# Designing a helical minibinder against a phage tail protein

The binder covers a surface of the phage tail protein built from β-strands and their neighboring loops. This surface offers hydrophobic side chains to bury, acidic residues to pair with, and exposed backbone groups available for hydrogen bonds.

Target sequence: MAVGSRLDPFSAFLFRVEVRGIVEGFFRECSGLESTIQVIEDPQFGRGMMGKLPGRIVYANLTLRQGLTPSMTLYQWHLQALQGTIQRVNGSILQVGPDGQRQLARWNFTNGWPTKYTGPSFNASNNELSIETFEIVHEGLERVM

Starting binder sequence: HHKTREEIDEEADREFDALWKEVGKELRKSIRKKAKEKGLDLSEDEVDALAEKALKKAEKESRQAFRLMMRLRAQQ

Structure prediction before any mutation:
Amino acid sequence: MAVGSRLDPFSAFLFRVEVRGIVEGFFRECSGLESTIQVIEDPQFGRGMMGKLPGRIVYANLTLRQGLTPSMTLYQWHLQALQGTIQRVNGSILQVGPDGQRQLARWNFTNGWPTKYTGPSFNASNNELSIETFEIVHEGLERVM
Amino acid sequence: HHKTREEIDEEADREFDALWKEVGKELRKSIRKKAKEKGLDLSEDEVDALAEKALKKAEKESRQAFRLMMRLRAQQ
Repeated sequence: MAVGSRLDPFSAFLFRVEVRGIVEGFFRECSGLESTIQVIEDPQFGRGMMGKLPGRIVYANLTLRQGLTPSMTLYQWHLQALQGTIQRVNGSILQVGPDGQRQLARWNFTNGWPTKYTGPSFNASNNELSIETFEIVHEGLERVM
Repeated sequence: HHKTREEIDEEADREFDALWKEVGKELRKSIRKKAKEKGLDLSEDEVDALAEKALKKAEKESRQAFRLMMRLRAQQ
């Protein structure tokens, strides 16, 4: 095939979100694909530096920006949380190629729910449309691909 | 019972057009809010020009992504 315009900085890589195995949206940006083991330093009384011990595991919230969702499913899920009903579900974040289908990486998240939704807005820093943004809190992250 | 690719795309375009109209309304609200925060007094014509430019810039890629999502959901 001829070389396409795959150098468009707007859509070179995409993040696809699946909830309960169903595609619920594409987003241009995803942050928070991280986990941290907190380090406990335990200085012994009257001695030099102590070793470093593993502490609690902390997961950052997933932030999905500049997205498009084909149904009200993600928004209604967030609306349930606003109304006091937290429905925790498992899902996946996939980094996909320019055709939206080739999977480049996959993370599974556990017991997630969307704590924040931001609707369509003007991005003044680049004078562009930002359609939807979701922030998902969760209790586990595993890279599986 | 299967939908053809063309049937899926036609449905996606109809749903996208409805979505895009609502996106345009929310975008105009966002432009007015940000202008007010910066102390800018934009006319409605200026708001419309900014909104239409941003919408036009984003529409083709967004429609293509929406079609792809509908095709992928139909496969699942």

The 76-residue binder lays two helices across this site. Helix 1 covers target Pro120, Phe122 and Leu129. Helix 2 lies over target Phe26, Leu68 and Pro70 and forms salt bridges with target Glu24 and Glu128.

All structures and outcomes here come from computational prediction and scoring of the interface, and none has been confirmed by experiment. Each trial is compared with the baseline, the best design up to that point.

## Trial 1: F66P

With F66P in helix 2, predicted affinity increases greatly. Proline touches target Leu68 and Pro70, just as phenylalanine does, but the surroundings adjust: binder Phe16 reaches target Leu68, and binder Met69 trades target Leu68 for Glu24. Proline usually strains a helix, so the gain may reflect a local rearrangement more than any contact of its own. F66P enters the baseline.

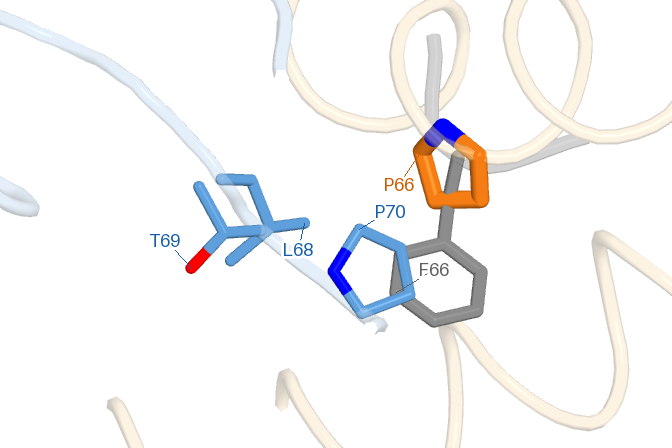
F66P beside target Leu68, Thr69 and Pro70, with the old side chain in gray, the new one in orange and target residues in blue. Dashes in these pictures mark polar contacts in a single prediction; the text counts only contacts that most of the models share.

## Trial 2: S30G

S30G in helix 1 is predicted to impair binding severely. Binder Ser30 rests against target Ser121 and Phe122 and hydrogen-bonds to the Phe122 backbone. With glycine, the binder cannot be placed reliably. Glycine lacks the hydroxyl and favors helices poorly, and either property could contribute. The baseline keeps serine.

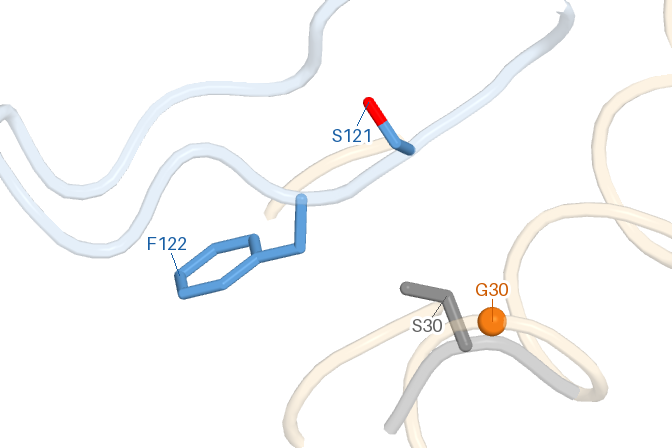
S30G with target Ser121 and Phe122.

## Trial 3: S30A and A65M

The variant combining S30A and A65M is far inferior by the score and is set aside. Binder Ala30 loses the serine's contacts, while binder Val23, Ile31 and Lys34 lose packing against target Leu129 or Phe122. In helix 2, Met65 retains alanine's contacts with target Phe26 and Leu68 and adds Phe27, Arg28 and Gly67. Either the missing hydrogen bond or the extra bulk could be loosening helix 1.

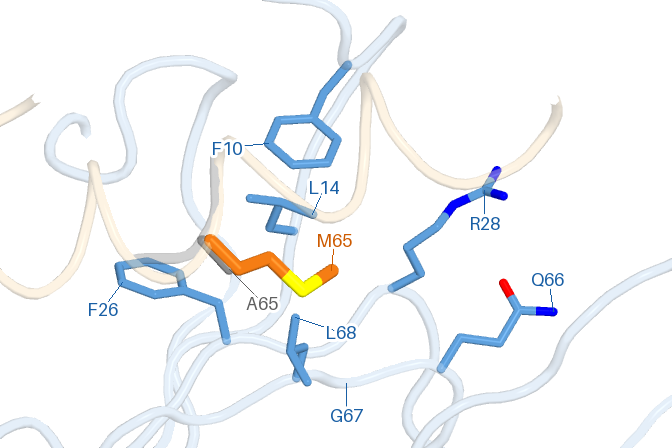
A65M among target residues including Phe26, Arg28, Gly67 and Leu68.

## Trial 4: E26W and L68T

Together, E26W and L68T are expected to give a much weaker binder. In the baseline, Glu26 of helix 1 meets target Pro120, and Leu68 of helix 2 meets target Phe26 and Gly100. The variant has no dependable docking position. Tryptophan may crowd one site or threonine may underfill the other, and neither edit is kept.

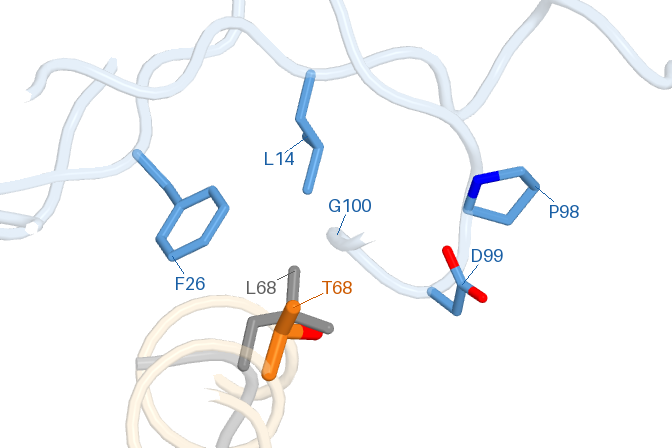
L68T overlaid on the baseline pose, near target Phe26, Asp99 and Gly100.

## Trial 5: F16V and R73M

Predicted affinity decreases sharply with F16V and R73M. Phe16 of helix 1 contacts target Leu68, while Arg73 of helix 2 hydrogen-bonds to the backbone of target Val23 and pairs with target Glu24. Valine has less reach, and methionine can supply neither polar interaction. The variant's placement is uncertain, so both explanations remain tentative. The baseline stands.

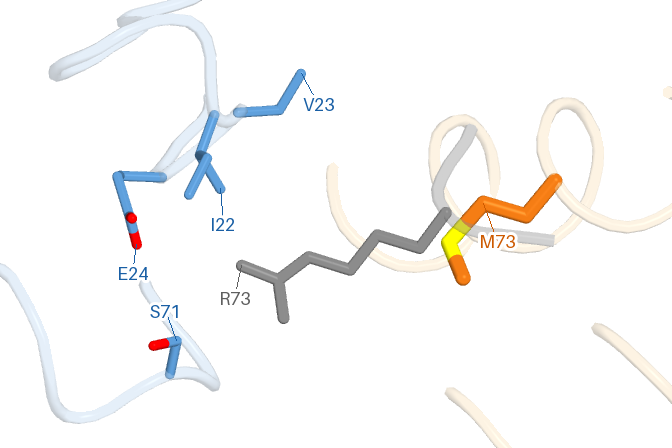
R73M overlaid on the baseline pose, near target Ile22, Val23 and Glu24.

## Trial 6: K34A and R73K

K34A with R73K is predicted to impair binding greatly. Lys34 of helix 1 lies against target Phe122 and bonds to its backbone, a bond that alanine's side chain cannot make. Lysine at binder position 73 preserves the charge facing target Glu24 but may not reproduce arginine's bond to target Val23. No convincing bound arrangement emerges, and both edits are dropped.

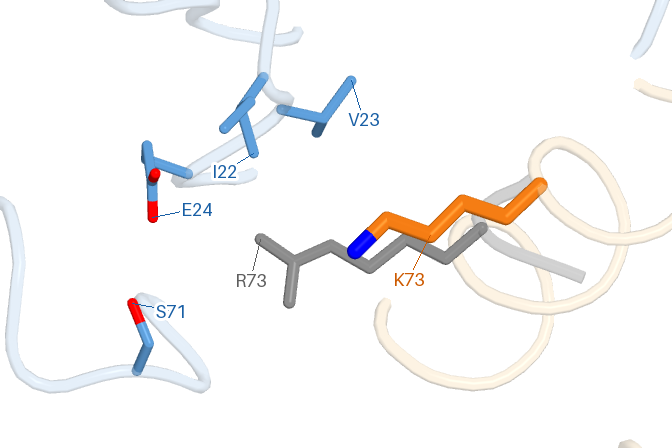
R73K with target Ile22, Val23, Glu24 and Ser71.

## Trial 7: K38V and Q75Y

The K38V and Q75Y variant is inferior by the score, leaving the baseline unchanged. Lys38 of helix 1 only grazes target Ala124, and valine makes no lasting contact. Position 75 in helix 2 has no consistent partner with either side chain. These contacts do little to explain the decline.

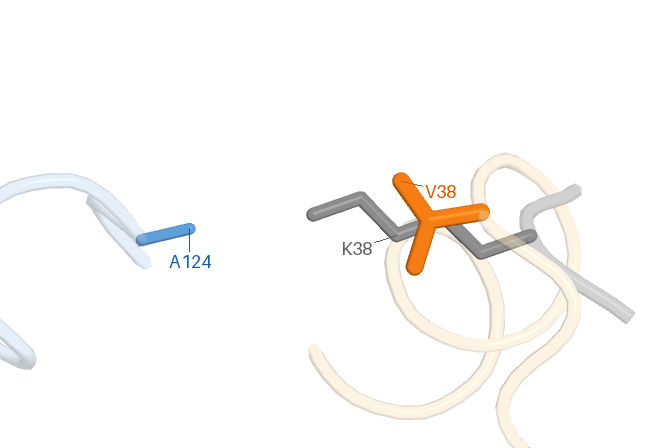
K38V near target Ala124.

## Trial 8: S30G and L72Q

A much weaker binder is expected from S30G with L72Q, and the pair is discarded. Leu72 of helix 2 sits against target Arg16, Val23 and Phe26, a largely nonpolar setting that may suit glutamine poorly. The variant's binding position is unresolved. Because S30G alone already has that effect, this trial says little about L72Q.

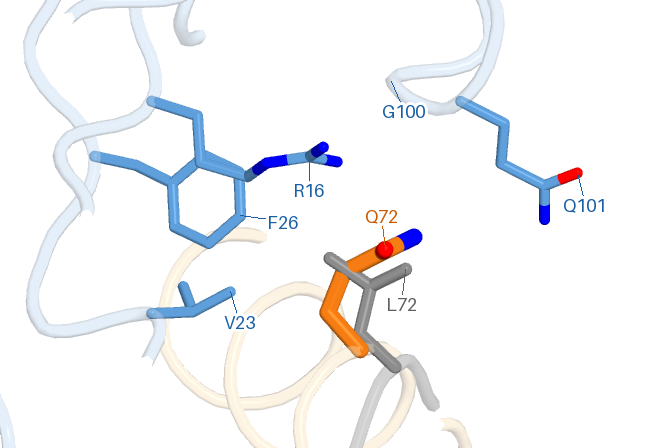
L72Q among target Arg16, Val23, Phe26, Gly100 and Gln101.

## Trial 9: L27Y and I31M

With L27Y and I31M in helix 1, predicted affinity decreases steeply. Binder Leu27 and Ile31 both touch target Phe122, and Leu27 also meets target Leu129. The longer replacements may overfill this hydrophobic patch, although the modelled complex is too uncertain to show how. The baseline retains both original residues.

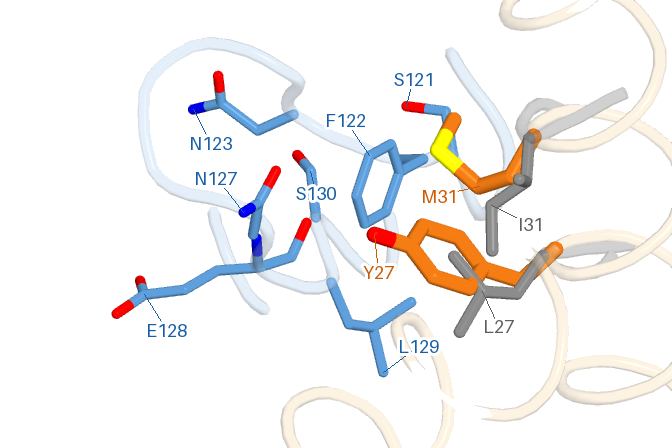
L27Y and I31M overlaid on the baseline pose, near target residues including Phe122 and Leu129.

## Trial 10: K34A

On its own, K34A is far inferior by the score. Alanine gives up both the packing and the backbone hydrogen bond with target Phe122, and binder Leu72 also loses contact with target Arg16. Lys34 therefore appears to be an important anchor, and it stays. Its removal could account for trial 6, leaving the effect of R73K unknown.

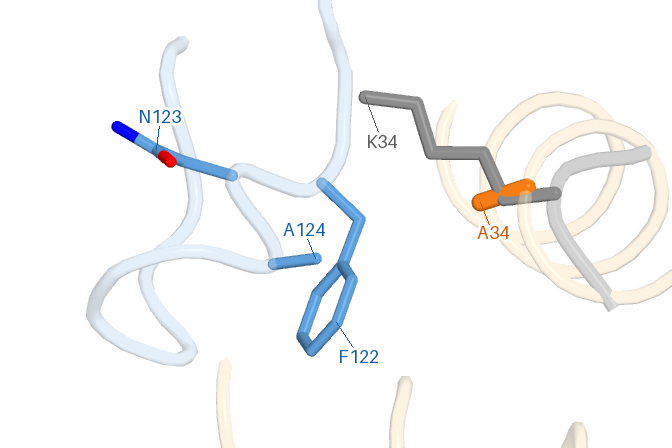
K34A with target Phe122, Asn123 and Ala124.

## Trial 11: L68M

L68M in helix 2 leaves predicted affinity essentially unchanged. Methionine preserves leucine's contacts with target Phe26 and Gly100 and extends to Asp99, while binder Met69 loses touch with target Phe26. The site seems to accept either hydrophobic side chain, and the baseline keeps leucine.

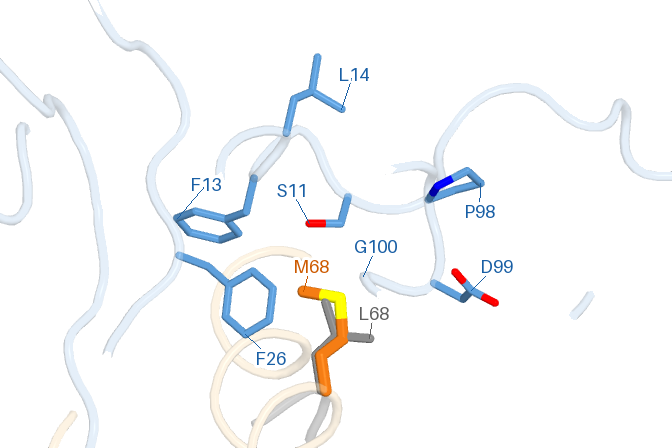
L68M among target residues including Phe26, Asp99 and Gly100.

## Trial 12: S30M

S30M is expected to produce a far weaker binder and is not adopted. Methionine cannot replace serine's hydrogen bond to the target Phe122 backbone, and the binder finds no well-defined position. Since methionine favors helices and glycine does not, their similar outcomes suggest that the small hydroxyl-bearing side chain is what matters here.

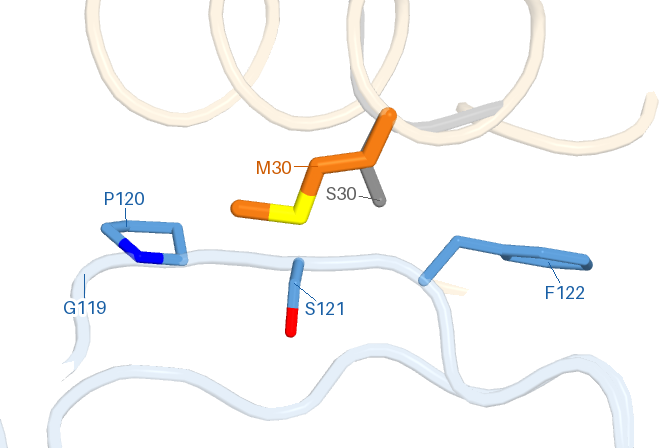
S30M overlaid on the baseline pose, near target Pro120, Ser121 and Phe122.

## Trial 13: L55V

L55V in helix 2 is predicted to impair binding severely. Binder Leu55 makes only glancing contact with target Leu129, yet the valine variant cannot be docked with confidence. So small a contact hardly explains the loss. The shorter, β-branched valine may instead disturb the binder's own helical packing. Leucine remains.

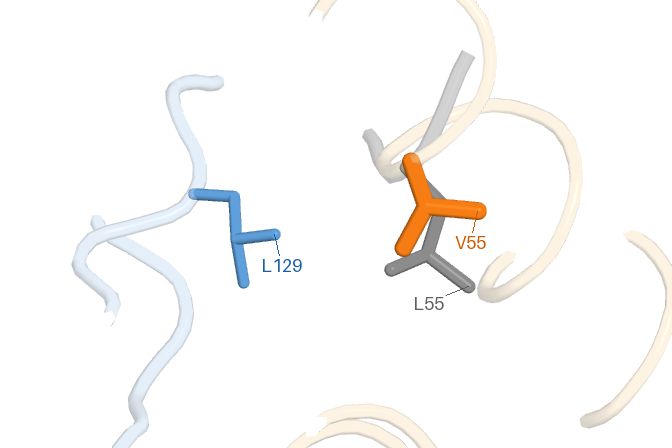
L55V near target Leu129.

## Trial 14: L19M and A58H

Predicted affinity increases with L19M and A58H. In helix 1, position 19 shifts its contact from target Leu68 to Pro70. In helix 2, where alanine merely brushes target Leu129, His58 rests against it and hydrogen-bonds to target Glu128.

Elsewhere, binder Glu61 gains contacts with target Phe10 and the Ser11 backbone, and binder Val23 reaches target Pro70, while binder Phe16, Lys34 and Pro66 lose some packing. Histidine plausibly fills a gap while adding a polar bond, but the two edits' contributions cannot be separated. Both join the baseline.

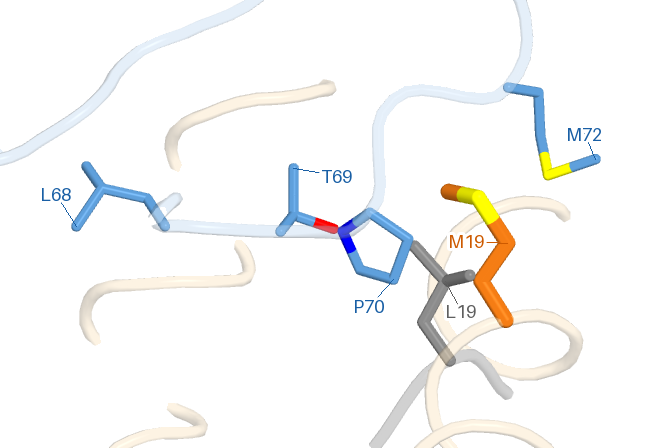
L19M with target Leu68, Thr69, Pro70 and Met72.

## Trial 15: M19L and A65G

The combination of M19L and A65G is inferior by the score. The restored binder Leu19 still touches target Pro70, but glycine turns Ala65's packing against target Leu68 into faint contacts. Binder Glu61 loses its newly gained interactions, and binder Gln64 leaves target Pro9. A more flexible helix 2 could explain this, though M19L may contribute. The baseline keeps Met19 and Ala65.

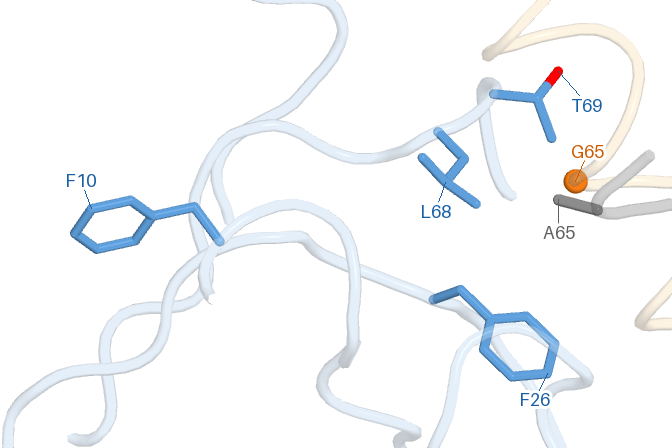
A65G among target Phe10, Phe26, Leu68 and Thr69.

## Trial 16: E6K and P66H

E6K and P66H together are predicted to improve binding. Position 6 in helix 1 makes no persistent target contact before or after, and binder His66 touches target Thr69 more lightly than proline does. Binder Phe16 gains target Pro70 and binder Met69 gains target Thr69, while some packing with target Phe26, Pro70 and Gln101 is lost elsewhere. The contacts offer no clear explanation, but relief of proline's helical strain or the altered charge may help. Both edits are kept.

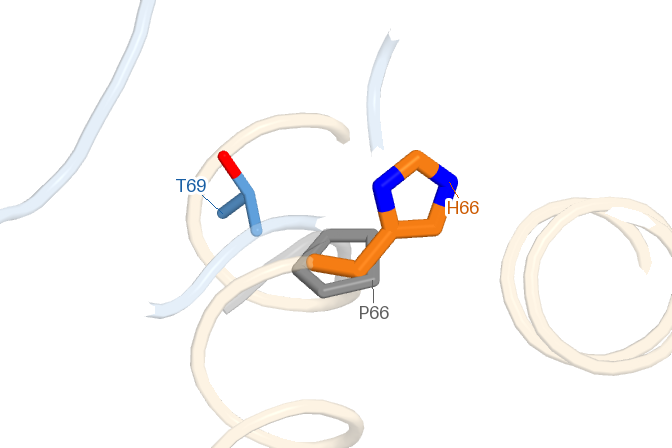
P66H beside target Thr69.

## The resulting design

The design from trial 16 is the best overall and is expected to be a much stronger binder than the starting design. Its net edits are E6K, L19M, A58H and F66H.

Final binder sequence: HHKTRKEIDEEADREFDAMWKEVGKELRKSIRKKAKEKGLDLSEDEVDALAEKALKKHEKESRQAHRLMMRLRAQQ

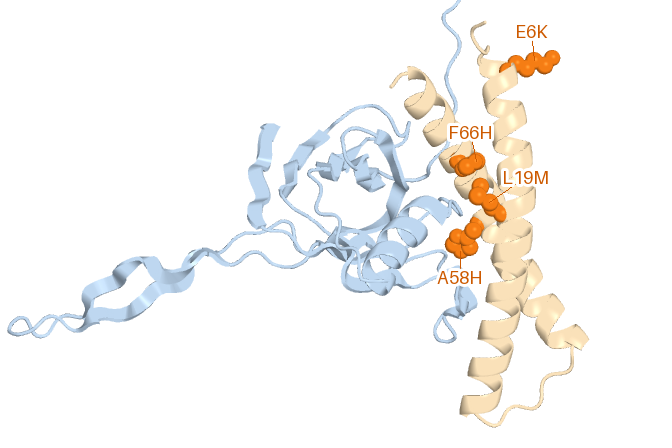
The final complex, with the target in pale blue, the binder in pale orange and the side chains that differ from the start as orange spheres.

## What this target wants from a binder

The predictions most clearly favor hydrogen bonds to the backbone of target Phe122, supplied by a small serine at binder position 30 and a long lysine at 34. Beside them, binder Trp20, Val23, Leu27 and Ile31 provide hydrophobic cover around target Phe122 and Leu129.

Along helix 2, the favored design meets target Glu128 with Lys57 and His58, and target Ser11 and Arg28 with Glu61. Binder Arg73 engages target Glu24 and the neighboring backbone, and binder Leu72 covers target Val23. Leucine and methionine serve about equally at binder position 68, against target Phe26. Binder Met19 with His58, and Lys6 with His66, are supported only as pairs.

The predictions argue against removing the bonds to target Phe122, shortening binder Leu55 to valine, or keeping phenylalanine at binder position 66. With less certainty, because the edits come in combinations, they also disfavor longer side chains at binder positions 27 and 31 and replacing binder Ala65 with glycine or methionine.